# Substitutions in a Minibinder Against Protein Adenylyltransferase

The target was protein adenylyltransferase, possibly a single domain of it.

Target sequence: MESKEEIICALKQQMPYLHQKYGVDKLALFGSFAKGNASRESDVDLVVEFNKTPGLRFMELAQHIEKTLGKKVDLLTPEGVRHIRVPKSRENIKKQMQYV

Starting binder: DNEYDLDFKGIGDVSLEKQIRVARRVLSGDSSEFKLGMKIATYYTSLMLGESPEELAREVKELKFPRREFRKLIRFDLRRLER

Backbone model:
Amino acid sequence: MESKEEIICALKQQMPYLHQKYGVDKLALFGSFAKGNASRESDVDLVVEFNKTPGLRFMELAQHIEKTLGKKVDLLTPEGVRHIRVPKSRENIKKQMQYV
Amino acid sequence: DNEYDLDFKGIGDVSLEKQIRVARRVLSGDSSEFKLGMKIATYYTSLMLGESPEELAREVKELKFPRREFRKLIRFDLRRLER
Repeated sequence: MESKEEIICALKQQMPYLHQKYGVDKLALFGSFAKGNASRESDVDLVVEFNKTPGLRFMELAQHIEKTLGKKVDLLTPEGVRHIRVPKSRENIKKQMQYV
Repeated sequence: DNEYDLDFKGIGDVSLEKQIRVARRVLSGDSSEFKLGMKIATYYTSLMLGESPEELAREVKELKFPRREFRKLIRFDLRRLER
């Protein structure tokens, strides 16, 4: 799975399952795939918004998405973005977000 | 004491460098810092979820969240921090 468009397509197909199983409301891509400069080893960077937070099952959700995409996943929430300690990183994520 | 009795006093003073260093030590098998690693991972996960650290720590304790699962969480966090 090599492009932004392929990743978004796969995630769109998964959204009903993610909503039902994990309470996912919205999902957005950022990082190298969103910018179009990803390599084969690039992580897929996502911001997830929940209707209800999953608690410790957050890790299960991340692992499921990795299995679906066949790639390492970095999974954040809007709250997690707000707590990033480097302001430039927070700003870059907000600029890059592309909703699924 | 009990490894699930997590006290978060002073945790906000832990530098990013120390967070990375502790994570690497835990993942390399150094059990001497495992409780600190759990505390750090639980704290930052609570911030991500918008929950209090104490609430998430109660879930950790009630579930007896095993060290194997904590190592997965720590490794997941470390990938992000090293970028």

All structures and binding outcomes here were computed predictions, not experimental observations.

## Step 1: S15E+R80F

The S15E+R80F variant was predicted to bind far worse than the starting design, which remained the incumbent. Binder R80, on helix 4, had rested against target L76, while loop residue S15 had no steady partner. The variant could not be placed reliably, and neither substitution could be blamed alone.

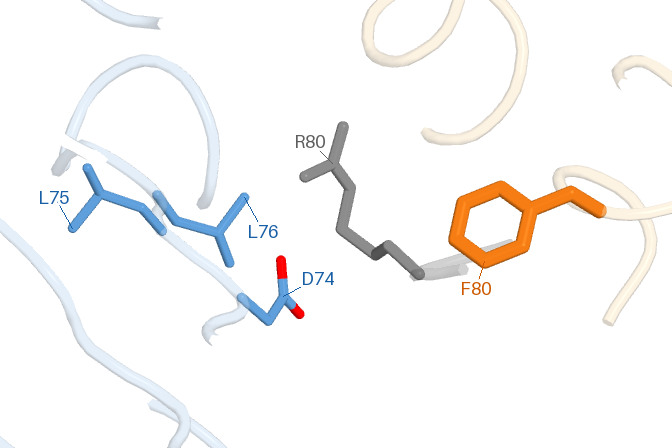
R80F overlaid on the incumbent's pose, with the old side chain gray, the new one orange and target D74, L75 and L76 blue. Each close-up shows one of several predicted models, with close polar atoms joined by dashes; only those that persist from model to model count as bonds in the text.

## Step 2: L56E+R80Y

This variant was modelled as binding far less tightly than the incumbent. Binder L56, on helix 3, had touched the target's own L56, and binder R80 had touched target L76; afterwards no dependable arrangement emerged. A carboxylate beside leucine may have been costly, as may a second attempt at an aromatic ring at position 80.

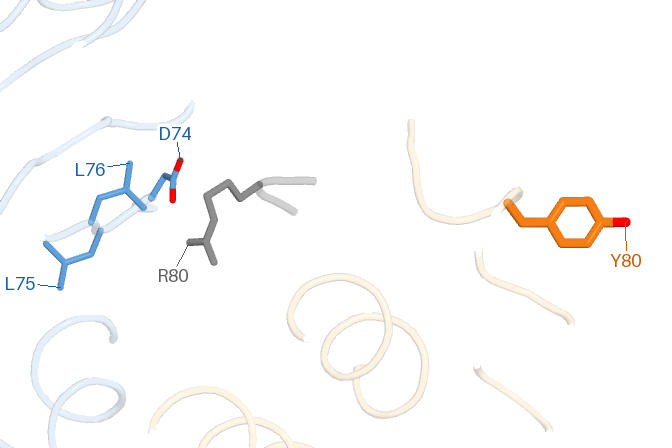
R80Y overlaid on the incumbent's pose, near target D74, L75 and L76.

## Step 3: Y44L+M48V

The predicted affinity of Y44L+M48V came out behind the incumbent's. On binder helix 2, M48 had nestled among target F58, L76, T77 and G80. Valine kept the backbone hydrogen bond to T77 and added one to G80 but lost the packing, perhaps for lack of reach. Position 44 made no steady contact either way, though it could have contributed.

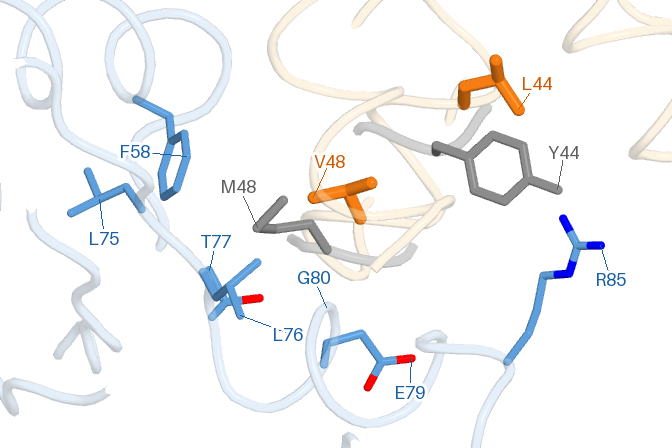
M48V and Y44L, with target residues including F58, L76, T77 and G80.

## Step 4: V14N+R83K

The V14N+R83K variant was expected to bind far worse. Both positions lay in binder loops: V14 had no lasting target contact, whereas R83 had formed salt bridges with target D45 and D74. Lysine preserved the charge, yet no credible complex resulted, leaving the cause unresolved.

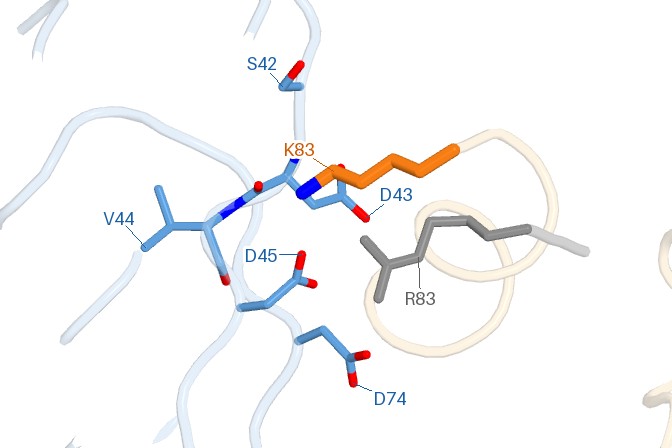
R83K overlaid on the incumbent's pose, near target D43, D45 and D74.

## Step 5: L49N+L56F

Computed binding was far weaker for L49N+L56F than for the incumbent. Binder L49, on helix 2, had lain against target P54, G55 and F58, and binder L56 against target L56. The variant's placement was uncertain. A polar amide on this nonpolar patch, or the added bulk of phenylalanine, could have disturbed the fit.

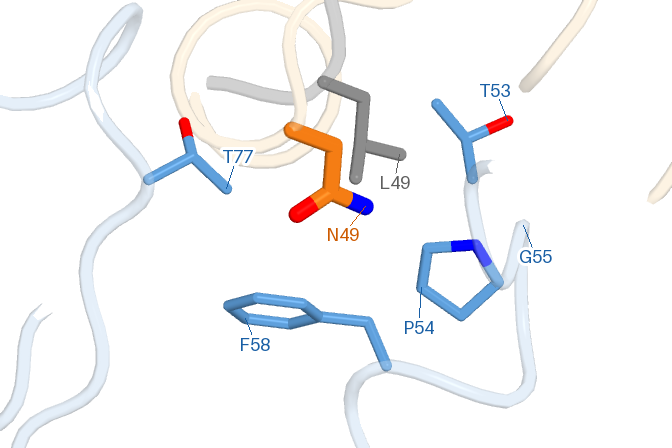
L49N beside target T53, P54, G55, F58 and T77.

## Step 6: Y44Q

In predicted affinity, Y44Q fell far behind the incumbent. Binder Y44 had no steady target partner, so contacts did not explain why glutamine left no reliable binding mode. Since the leucine variant in step 3 had retained one, hydrophobic bulk here may have supported helix 2.

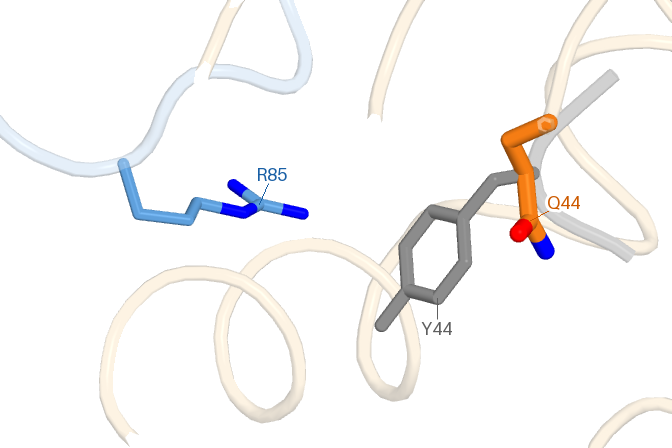
Y44Q near target R85.

## Step 7: M48E+K72R

The M48E+K72R variant was predicted to bind about equally well, and the incumbent stayed. Binder E48 gave up methionine's packing with target F58 and G80 but added hydrogen bonds to T77. On helix 4, binder K72 had only grazed target M59 and Q63; arginine packed against both and formed a salt bridge with E66. These and nearby gains may have offset the losses.

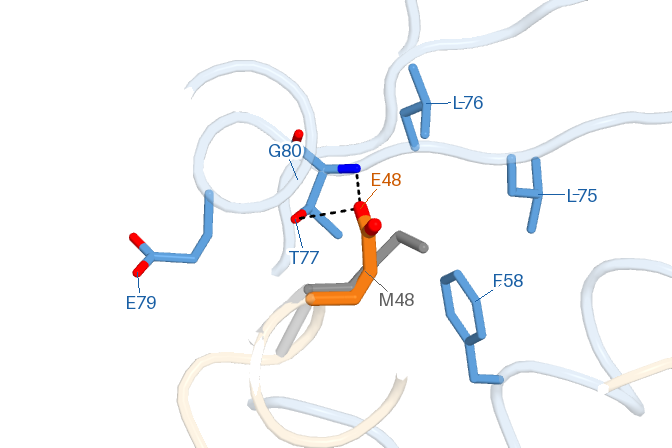
M48E among target residues including F58, L76, T77 and G80.

## Step 8: L47Q

L47Q was modelled as binding about as tightly as the incumbent and was not retained. At this helix 2 position, leucine and glutamine alike merely brushed target E79 and H83, suggesting a peripheral site tolerant of polarity.

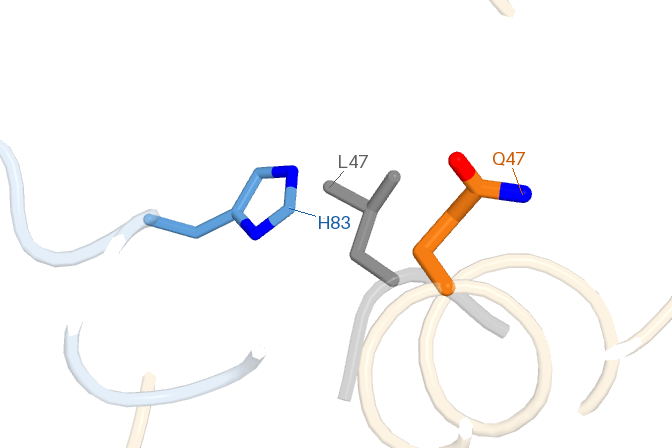
L47Q near target H83.

## Step 9: Q19F+V60I

The computed affinity of Q19F+V60I trailed the incumbent's by a wide margin. Binder V60, on helix 3, had met target L56, while Q19, on helix 1, had no regular contact. No trustworthy complex was obtained. Either larger side chain might have crowded its surroundings.

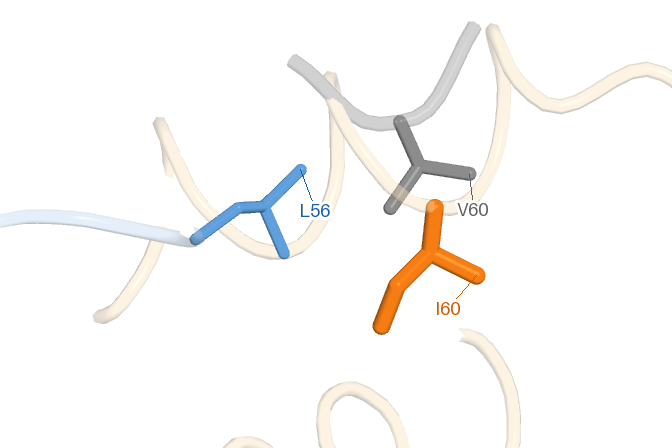
V60I overlaid on the incumbent's pose, beside target L56.

## Step 10: F76M

The F76M variant was predicted to bind better and became the incumbent. Binder F76, on helix 4, had contacted target F58, M59, A62, D74 and L75; methionine kept all but A62. Meanwhile binder F65 reached target M59, and binder R79 gained a salt bridge with target D43 and packing against D74. A flexible side chain, still nonpolar, plausibly let the helix settle better than a rigid ring had.

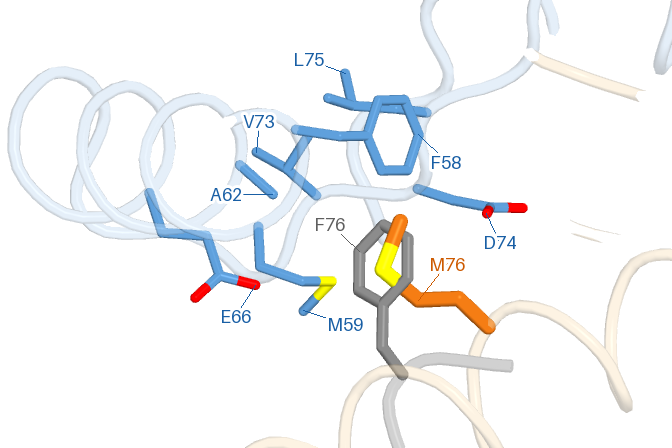
F76M among target residues including F58, M59, A62, D74 and L75.

## Step 11: L49Y

L49Y was expected to bind far less tightly than the incumbent. Leucine had fitted beside target G55 and F58, whereas tyrosine left the binder without a convincing position. Its larger, hydroxyl-bearing ring probably suited this site poorly. A preference for a compact nonpolar residue also agreed with step 5.

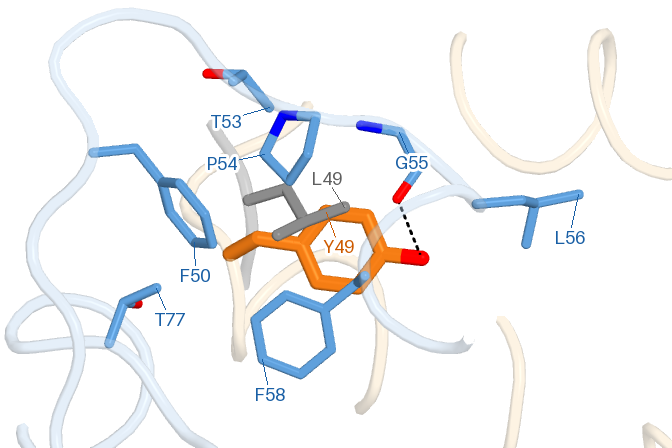
L49Y among target residues including F50, P54, G55 and F58.

## Step 12: E51H+R83K

The predicted affinity of E51H+R83K came out behind. Histidine at binder loop position 51 kept the hydrogen bond to the target's G55 backbone but lost that to T53. Binder K83 paired with target D74 as well as D45, yet lacked arginine's packing against F30 and I84. Either loss could have mattered; a flat guanidinium group offers a packing surface that lysine lacks.

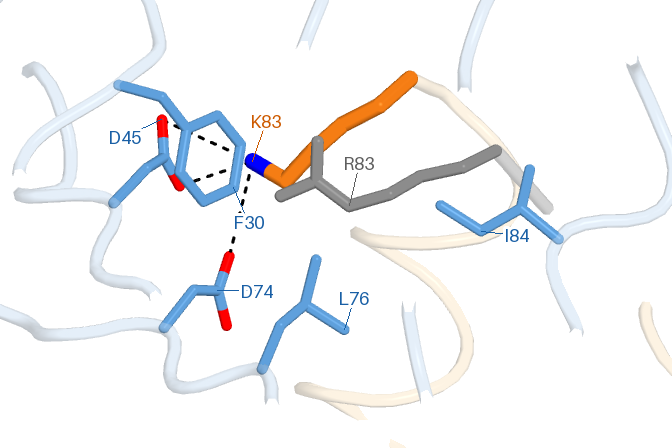
R83K with target F30, D45, D74, L76 and I84.

## Step 13: L16V+E69D

The L16V+E69D variant was computed to bind better, and both substitutions were carried forward. Each shortened a side chain without changing its partner: binder V16, on helix 1, still touched target R85, and D69, on helix 4, still hydrogen-bonded to target Q63. New hydrogen bonds linked binder R80 to the target's H83 backbone and the binder's L81 backbone to target R85. The benefit may therefore have been indirect.

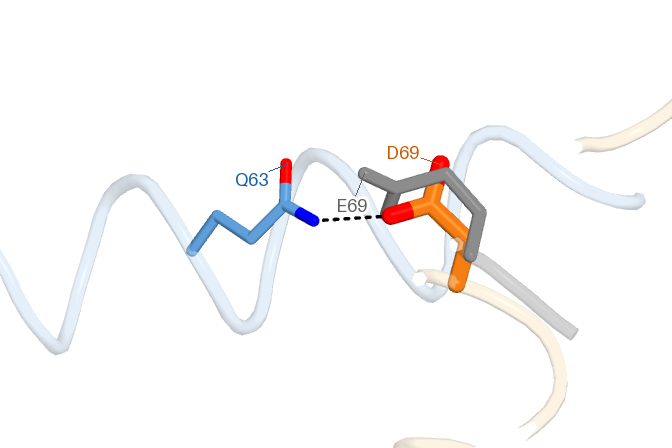
E69D beside target Q63.

## Step 14: D69M+K72L

D69M+K72L was modelled as binding far more tightly and replaced the incumbent. Binder M69 exchanged the hydrogen bond to target Q63 for packing against M59, E60 and Q63. Binder L72 met target A62 and Q63, where lysine had met M59. Binder F65 and F70 gained contacts, while L49, E51 and L56 lost some. Together, the two nonpolar side chains probably covered the target helix better than the charged pair had.

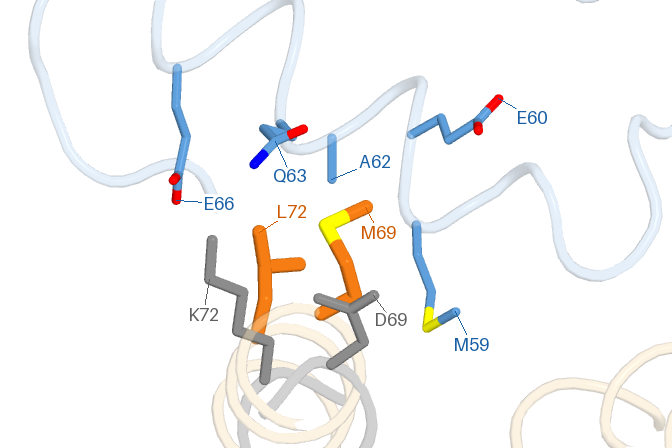
K72L and D69M against target M59, E60, A62, Q63 and E66.

## Step 15: L72Q+L81V

Set against the incumbent, L72Q+L81V came out far behind in predicted affinity. Binder Q72 lost leucine's packing and only skimmed target A62, E66 and V73. Farther along helix 4, V81 lacked the backbone hydrogen bond to target R85. Weakened attachment at either site could have accounted for the decline.

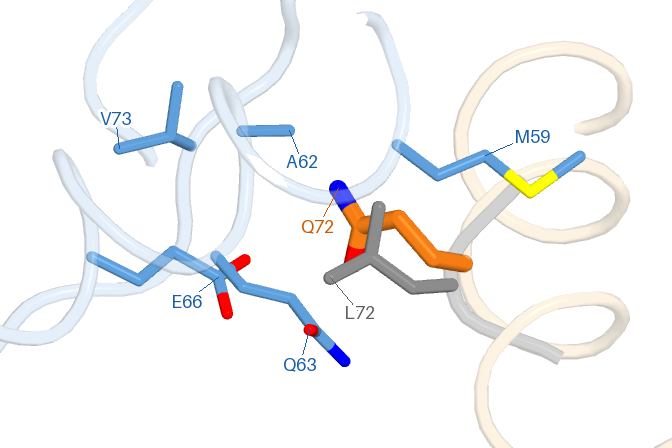
L72Q near target M59, A62, Q63, E66 and V73.

## Step 16: S31P

The S31P variant was predicted to bind about equally well and was not adopted. Neither residue engaged the target steadily, and this binder loop apparently tolerated proline's restricted backbone.

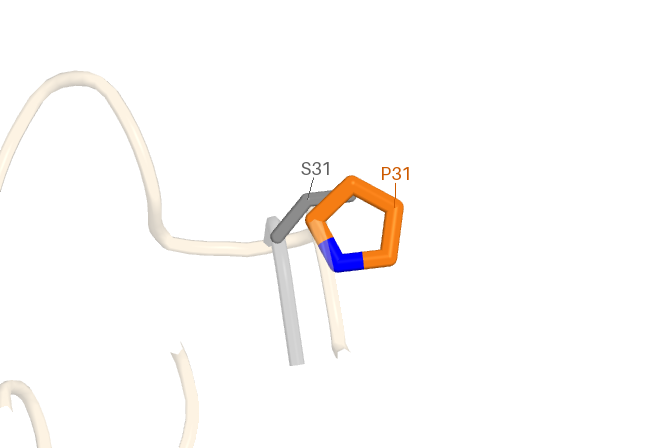
S31P, with no target residue close enough to be drawn.

## The resulting design

The best design came from step 14. It carried L16V+E69M+K72L+F76M relative to the start and was predicted to bind far better, with a confidently modelled interface.

Final binder: DNEYDLDFKGIGDVSVEKQIRVARRVLSGDSSEFKLGMKIATYYTSLMLGESPEELAREVKELKFPRRMFRLLIRMDLRRLER

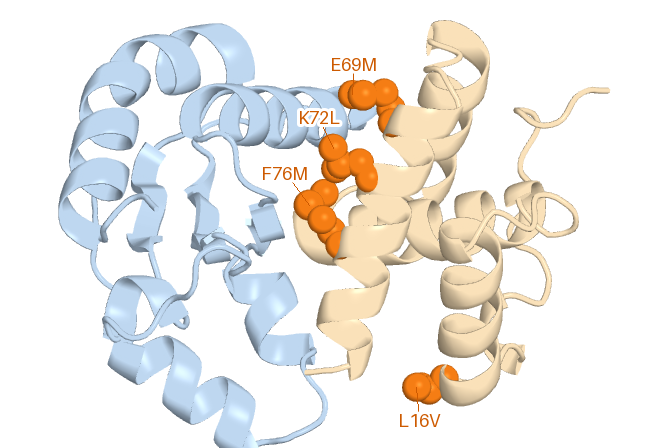
The final complex, with the target pale blue, the binder pale orange and the substituted side chains as orange spheres.

## What the predictions favored

The predictions favored nonpolar coverage of the target helix from L56 to Q63. Binder M69, F70, L72, L73 and M76 supplied it from helix 4, supported by V60, L63 and F65 around target L56. Methionine surpassed phenylalanine at 76, and M69 with L72 gave the largest gain as a pair. On helix 2, a long side chain at 48 and leucine at 49 appeared to suit the surface around target F58 and T77.

Polar contacts bordered this patch. Binder R75, R79 and R83 paired with target E66, D43, and D45 and D74, respectively, while binder E51, E59 and the L81 backbone provided hydrogen bonds.

The clearest substitutions to avoid were L49Y and Y44Q, the latter despite lacking a steady contact to lose. Aromatics at 80, lysine at 83, valine at 48 or 81, glutamine at 72, and replacements of binder L56 or V60 were also disfavored, but only in pairs that left their individual costs uncertain.